The target is stage III sporulation protein D from Bacillota, possibly a single domain of it.

Target sequence: MKEQPNKRAVMLGQYIIEHKATVRAAAGKFGISKSTVHKDVSERLKMIAPQLYEQVKEILEINKQERHIRGGLATKRKYQILRNK

Starting nanobody sequence: EVQLVESGGGLVQPGGSLRLSCAASGFTGLVLSDSWVRQAPGKGLEWIGRIDILDFVDYNPSLKSLVTISRDNSKNTLYLQMNSLRAEDTATYYCARRVVRDGRTYTIWGQGTTVTVSS

This is the structural model for those sequences.
């Protein structure tokens, strides 16, 4: 309802990009719940700053895949592709 | 080519007002924020304020009553309005732009415009 949540969502997005941060790490840094971070960067950010949302989404998807892949090989390949682009 | 070019500096009398401009060109990627920073002779950098992609403006508290930051998206230009100028406001004024490209953030600086406040 207040404009403060929109500013928080942008700050969360910037933090995630700069630090390659997980939702958990961002929640700890900002002193808020993981569900609040998720809502801010998936729902709120998509509406108010779609280009930032897409950048953040890519980082979070890579982090999510790392948790599901033992050895980290697929994650390494994905980061190499992004860096080469 | 990516450029920030400040203009509007010059000599102004104490008590006067001045509006500085920062024209941006050649940008690709996502602009996160634009900032004004100044450097008085013989001193370090002093942050003035920042405007983000949602047009929220954060000011240096010590300067908040003297300055206004705005942006005209149709001209791709950032502004700094300064009022009630004093000799201590003599400085080179820089704009800076924070952008995202290829999943990384970068800061791009202008070359500065000089303001001299003198009677």
């Amino acid at each position: 309802m207040k404009e403060q949540p929109n500013k928080r969502a942008v700050m969360l997005g910037q933090y995630i990009i700069e630090h390659k941060a997980t939702v958990r790490a961002a929640a700890g840094k900002f002193g808020i719940s993981k569900s609040t971070v998720h809502k801010d960067v998936s729902e709120r950010l998509k509406m108010i700053a779609p280009q930032l949302y897409e950048q953040v989404k890519e980082i979070l998807e890579i982090n999510k895949q790392e948790r599901h892949i033992r050895g980290g090989l697929a994650t390494k390949r994905k980061y190499q592709i992004l860096r080469n682009k | 080519e990516v450029q920030l070019v400040e203009s509007g500096g010059g000599l102004v009398q104490p008590g006067g007002s001045l509006r500085l401009s920062c024209a941006a060109s050649g940008f690709t990627g996502l602009v996160l924020s634009d900032s004004w920073v100044r450097q008085a002779p013989g001193k370090g950098l002093e942050w003035i304020g920042r405007i983000d992609i949602l047009d929220f403006v954060d000011y240096n508290p010590s300067l908040k009553s003297l300055v206004t930051i705005s942006r005209d998206n149709s001209k791709n230009t950032l502004y700094l309005q300064m009022n009630s100028l004093r000799a201590e406001d003599t400085a080179t004024y820089y704009c800076a732009r924070r952008v995202v490209r290829d999943g990384r953030t970068y800061t791009i600086w202008g070359q500065g415009t000089t303001v001299t406040v003198s009677s």

Every structure and outcome here was computed, and none rests on a binding measurement.

## Variant 1: position 32

Histidine in place of the binder's Leu32 was a predicted loss, so the starting design remained the incumbent. This CDR1 leucine had rested against target Gln14, whereas the variant could not be placed reliably. A polar ring may be a poor substitute for aliphatic packing here.

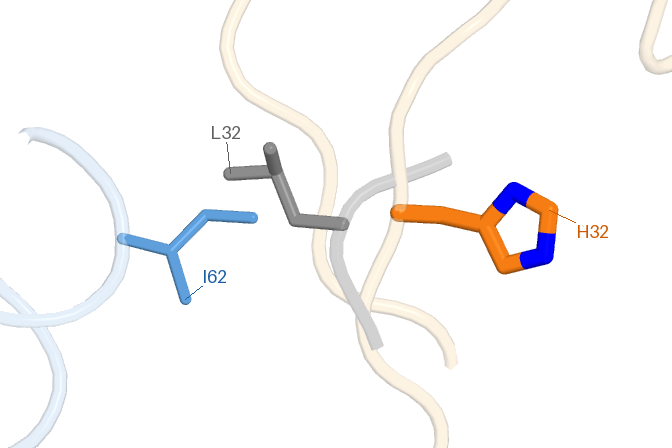
Histidine (orange) in place of Leu32 (gray), with target Ile62 (blue) and the old binder overlaid on the new pose. Only one of the repeated predictions is pictured each time, with dashes for its possible hydrogen bonds; the text goes by what most predictions agree on, which may be fewer bonds.

## Variant 2: positions 30 and 104

Serine in place of Leu30, with aspartate in place of Arg104, was computed to be unfavorable. Binder Leu30 had covered target Gln51 and Leu52, while Arg104 in CDR3 lay near the like-charged target Arg83. No dependable pose emerged, but lost hydrophobic packing may have outweighed any relief of repulsion.

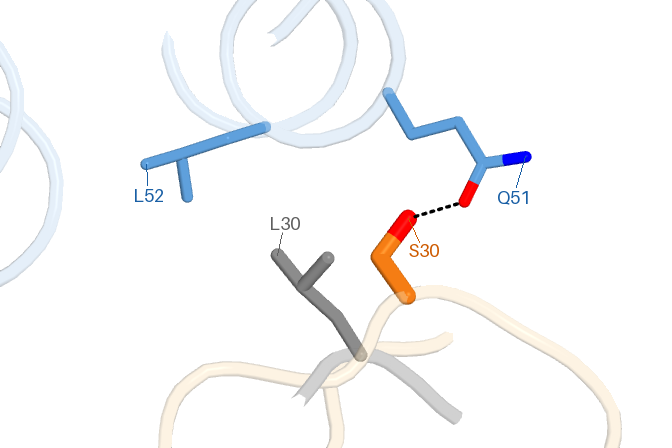
Serine in place of Leu30, with target Gln51 and Leu52.

## Variant 3: position 33

With arginine in place of Ser33, the modelled interface improved, and this variant became the incumbent. The CDR1 serine had made no consistent contact. Arginine formed a hydrogen bond to target Gln14 and a salt bridge to Glu18, one helical turn away. Its length and multiple donors probably let it span both. Binder Leu30 also gained packing against target Gln55, and Leu32 against target Glu18.

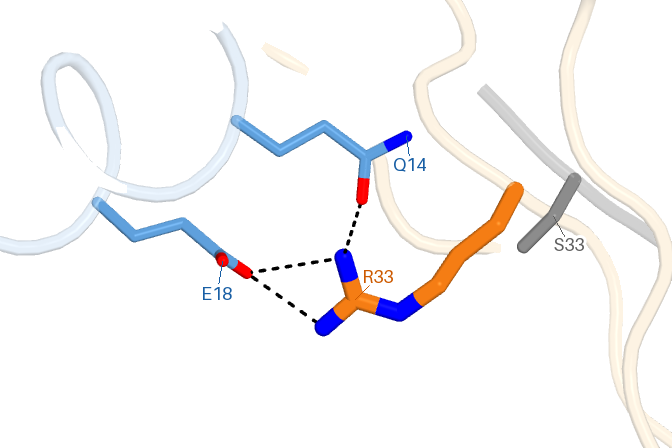
Arginine in place of Ser33, with target Gln14 and Glu18.

## Variant 4: positions 30 and 100

Tryptophan in place of Leu30 and lysine in place of Val100 brought a large predicted loss. Leu30 had lain against target Gln51, Leu52 and Gln55, and Val100 in CDR3 against target Ile17. The new binding mode was uncertain. Either excess bulk or a charge beside a hydrophobic partner could be responsible.

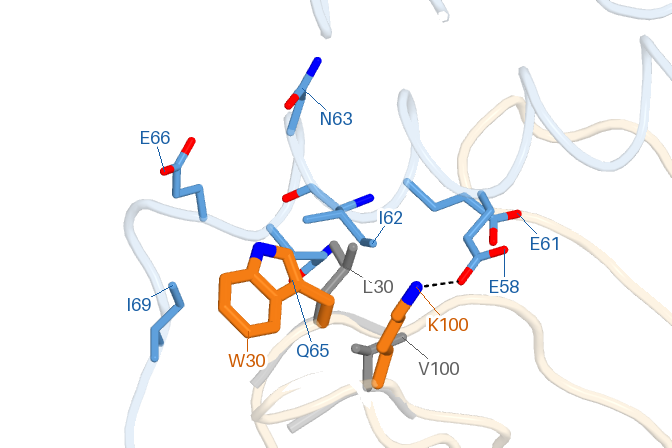
Tryptophan in place of Leu30 and lysine in place of Val100, old binder overlaid on the new pose, with target residues including Glu58, Ile62 and Glu66.

## Variant 5: position 33

Tyrosine in place of Arg33 left the prediction about level, and the incumbent kept arginine. Tyrosine packed against target Glu18 and hydrogen-bonded to it, replacing the salt bridge. Binder Arg50 took over hydrogen bonding to target Gln14, although Leu32 lost its packing there. This compensation suggests that a charge at position 33 is not essential.

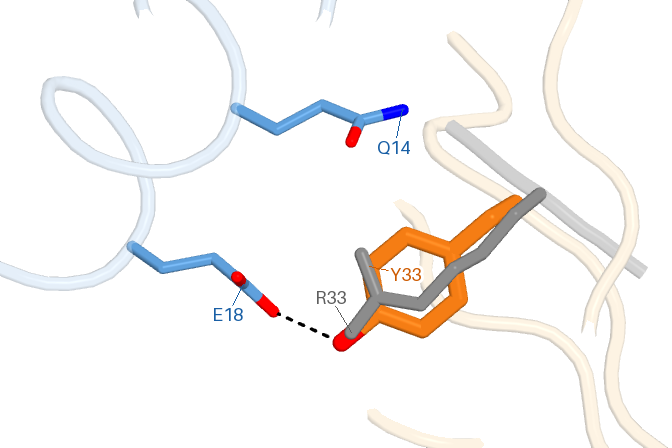
Tyrosine in place of Arg33, with target Gln14 and Glu18.

## Variant 6: positions 33 and 56

With histidine in place of Arg33 and asparagine in place of Phe56, the modelled interface deteriorated. No trustworthy pose was found. Histidine may be too short to link target Gln14 and Glu18, and asparagine lacks the ring that CDR2 had laid against target Asn6 and Lys7. Their effects could not be separated.

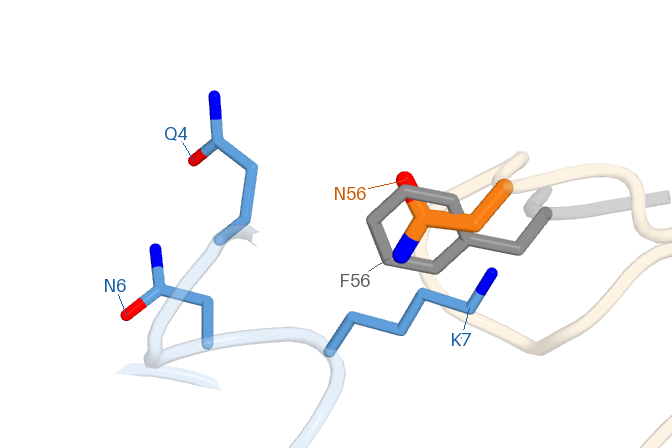
Asparagine in place of Phe56, with target Gln4, Asn6 and Lys7.

## Variant 7: positions 98 and 100

Histidine in place of Arg98, plus aspartate in place of Val100, was computed to be strongly unfavorable. These CDR3 residues had supplied a salt bridge to target Glu18 and packing against Ile17, respectively. The variant's placement was unresolved, but removing a positive charge and adding a negative one plausibly suited this acidic and hydrophobic patch poorly.

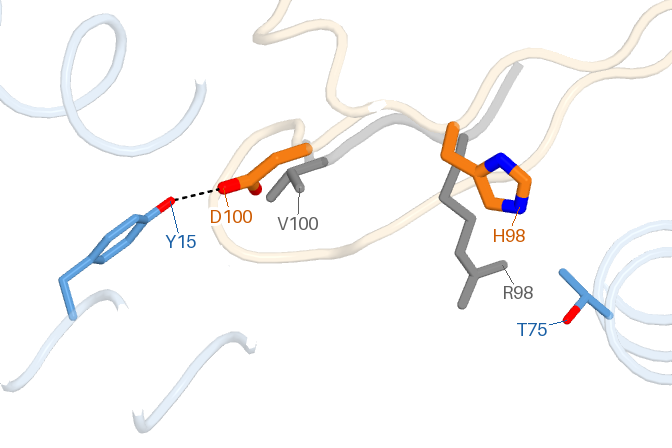
Histidine in place of Arg98 and aspartate in place of Val100, old binder overlaid on the new pose, with target Tyr15 and Thr75.

## Variant 8: positions 32 and 52

Valine in place of Leu32 and lysine in place of Asp52 produced a large predicted loss. Leu32 had touched target Gln14 and Glu18, with a backbone hydrogen bond to Gln14, while Asp52 in CDR2 sat against target Val10. Without a reliable pose, valine's shorter reach and lysine's long, charged chain are only candidate explanations.

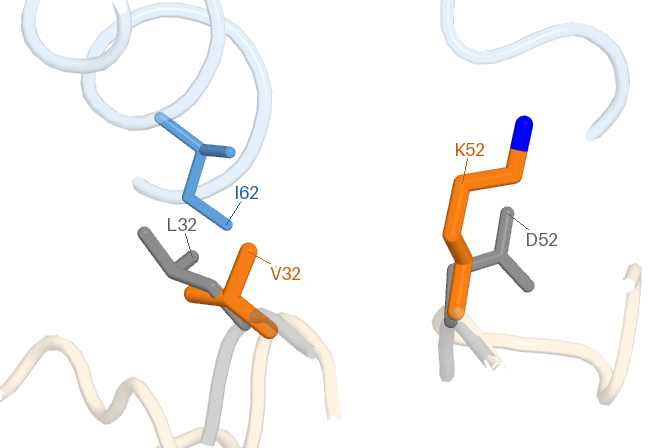
Valine in place of Leu32 and lysine in place of Asp52, old binder overlaid on the new pose, with target Ile62.

## Variant 9: positions 33 and 106

Combining tyrosine in place of Arg33 with phenylalanine in place of Tyr106 gave a predicted loss. The pose was doubtful. Exchanging arginine's bonds to target Gln14 and Glu18 for tyrosine's contacts had been neutral alone, which implicates position 106 or the combination. Binder Tyr106 had no persistent target contact, so the contacts do not explain this.

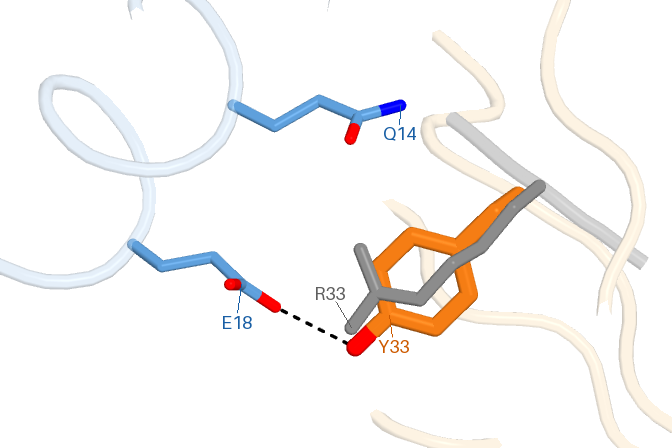
Tyrosine in place of Arg33, with target Gln14 and Glu18.

## Variant 10: positions 32 and 33

With lysine in place of Leu32 and tyrosine in place of Arg33, the modelled interface deteriorated sharply. Both original residues had engaged target Gln14 and Glu18, and no convincing arrangement replaced theirs. Since tyrosine alone was tolerated, suspicion falls on putting a charge at leucine's packing site, or on the pairing.

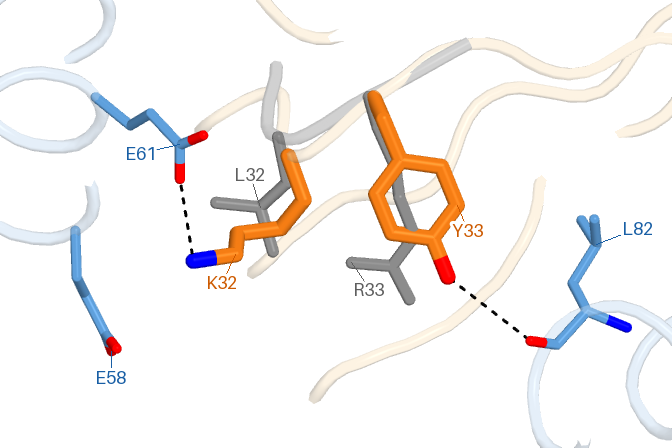
Lysine in place of Leu32 and tyrosine in place of Arg33, old binder overlaid on the new pose, with target Glu58, Glu61 and Leu82.

## Variant 11: position 103

Leucine in place of Gly103 was computed to be roughly neutral and was not carried forward. The backbone hydrogen bond from this CDR3 position to target Lys20 survived, and leucine added packing against target Glu58 and Ile59. There was apparently room for a side chain, though filling it earned no clear advantage.

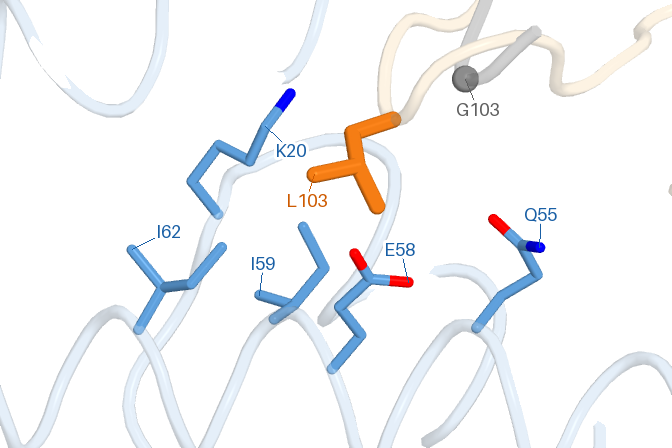
Leucine in place of Gly103, with target Lys20, Gln55, Glu58, Ile59 and Ile62.

## Variant 12: position 33

Valine in place of Arg33 was a predicted loss. Short and nonpolar, valine kept neither bond to target Gln14 and Glu18. Binder Leu30 also lost target Gln55, and Leu32 lost target Glu18. A new backbone hydrogen bond from binder Gly103 to Gln55 apparently did not compensate.

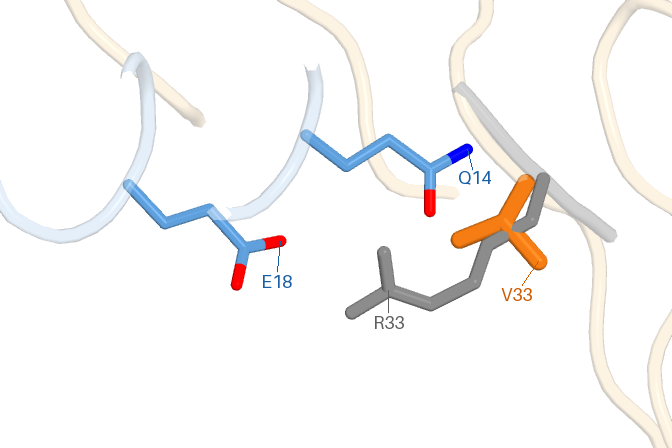
Valine in place of Arg33, with target Gln14 and Glu18.

## Variant 13: positions 56 and 57

Tyrosine in place of Phe56, together with threonine in place of Val57, was computed to be favorable, and both entered the incumbent. Tyrosine preserved the ring's packing against target Asn6 and Lys7. Threonine just grazed Lys7, where valine had made no lasting contact. Hydroxyls may suit this polar edge, but the contacts changed too little to explain the gain, and neither replacement was tested alone.

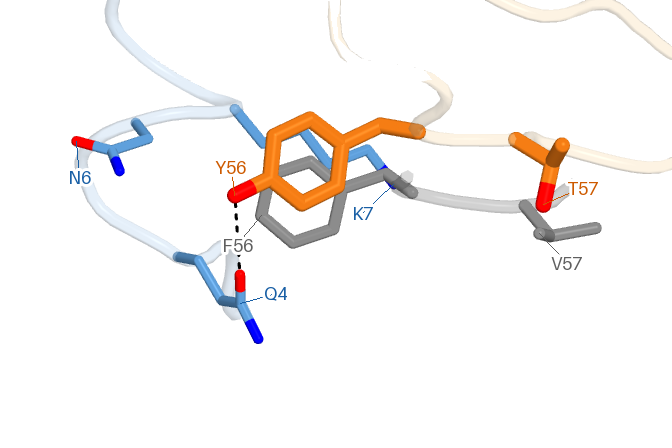
Tyrosine in place of Phe56 and threonine in place of Val57, with target Gln4, Asn6 and Lys7.

## Variant 14: positions 54 and 58

Tyrosine in place of Leu54 and glutamate in place of Asp58 led to a large predicted loss. In CDR2, Leu54 had nestled against target Val10 and Ile48, and Asp58 had formed a salt bridge with target Lys7. The variant had no well-defined pose. Both replacements are larger, so crowding or a misaligned salt bridge is plausible.

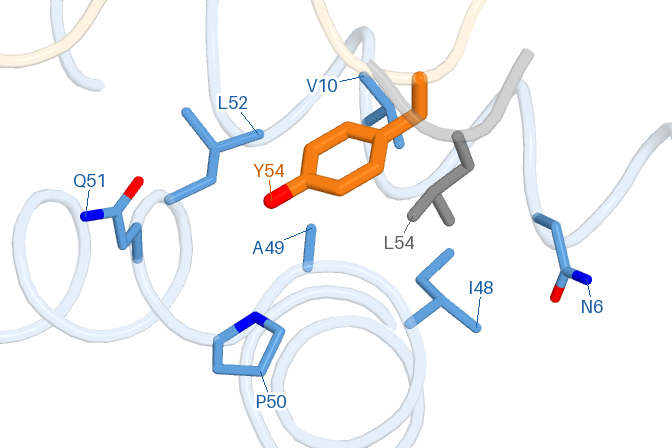
Tyrosine in place of Leu54, with target residues including Asn6, Val10 and Ile48.

## Variant 15: position 33

With lysine in place of Arg33, the modelled interface deteriorated greatly. Lysine retained the salt bridge to target Glu18 but lost the hydrogen bond to Gln14, and binder Leu32 no longer packed against Glu18. Engaging both target residues, as the arginine and tyrosine designs did, seems to matter more than charge. The contacts do not fully account for so large a drop.

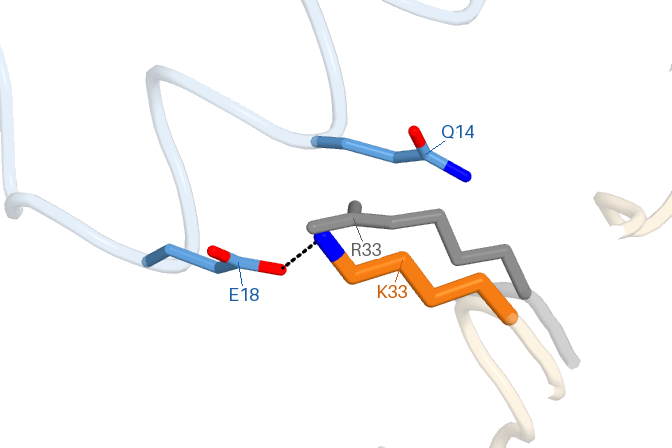
Lysine in place of Arg33, with target Gln14 and Glu18.

## Variant 16: positions 32 and 57

Tyrosine in place of Leu32, with tryptophan in place of Thr57, was computed to be highly unfavorable. Leu32 had fitted against target Gln14, Ile17 and Glu18, while Thr57 only brushed target Lys7. Either large ring might have disrupted the fit, but the pose was too uncertain to tell.

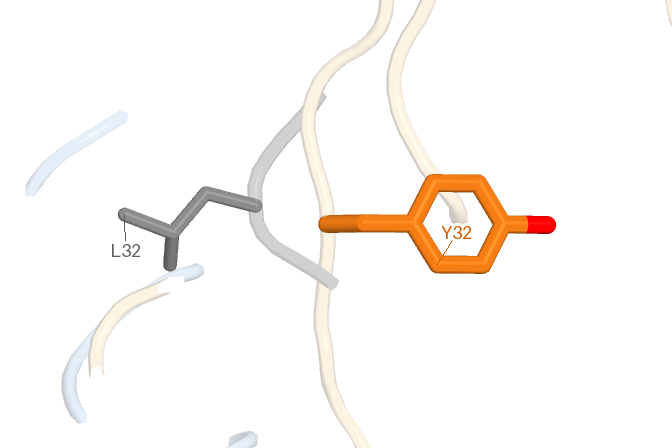
Tyrosine in place of Leu32, old binder overlaid on the new pose, with no target residue near enough to draw.

## Variant 17: positions 56 and 102

Arginine in place of Tyr56 and glutamate in place of Asp102 caused a large predicted loss. Tyr56 had leaned on target Asn6 and Lys7, whereas Asp102 in CDR3 had no stable target partner. Trading a ring for a positive charge beside Lys7 is a plausible cause, though it was not isolated and the complex could not be modelled reliably.

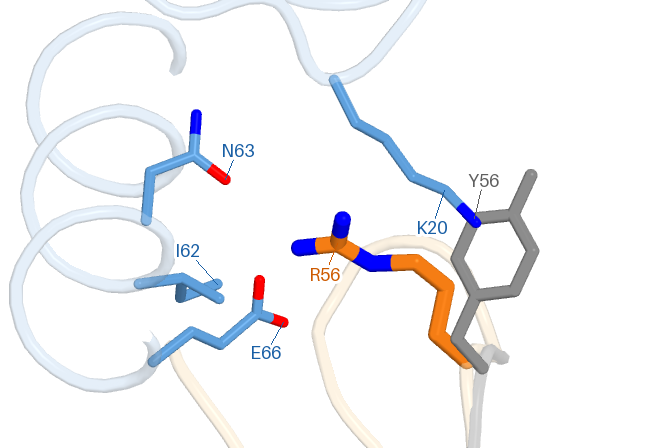
Arginine in place of Tyr56, old binder overlaid on the new pose, with target Lys20, Ile62, Asn63 and Glu66.

## Variant 18: positions 52 and 104

Leucine in place of Asp52 and asparagine in place of Arg104 yielded a predicted gain, and both were kept. Leucine met target Val10 as aspartate had, probably offering a better hydrophobic match. Asn104 lightly touched target Lys20, while the incumbent's Arg104 had lacked a regular partner. Binder Arg33 gained packing against target Gln14 as Leu32 lost both its packing and its backbone hydrogen bond there. Neither replacement can be credited alone.

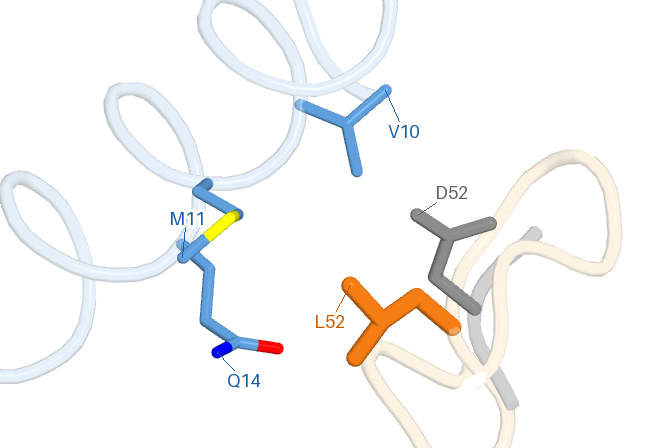
Leucine in place of Asp52, with target Val10, Met11 and Gln14.

## What the predictions favor

Variant 18 was the best overall, a large predicted gain over the start with a confidently modelled interface. It carried Arg33, Leu52, Tyr56, Thr57 and Asn104.

Final sequence: EVQLVESGGGLVQPGGSLRLSCAASGFTGLVLRDSWVRQAPGKGLEWIGRILILDYTDYNPSLKSLVTISRDNSKNTLYLQMNSLRAEDTATYYCARRVVRDGNTYTIWGQGTTVTVSS

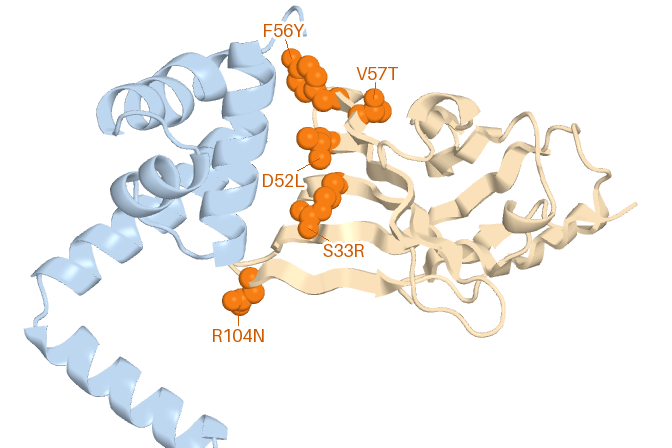
The final complex, with the target pale blue, the binder pale orange and side chains that differ from the start as orange spheres.

The predictions favor a binder that engages target Gln14 and Glu18 together. Binder Arg33 did both, supported at Glu18 by a salt bridge from Arg98 and packing from Thr105. Around this polar center they favor moderately sized aliphatic side chains: binder Leu32 and Val100 against target Ile17, binder Leu30 and Ile53 against target Leu52, binder Leu52 against target Val10, and binder Leu54 against target Ile48. At target Lys7, the preferred design offered an aromatic ring at position 56 and aspartate at 58.

They disfavor lysine or valine at binder position 33 and histidine at 32, and every paired replacement of Leu32 lost ground too. On the less certain evidence of paired replacements, they also argue against large rings at binder positions 30 and 54, a charge at 100, and removing the ring at 56.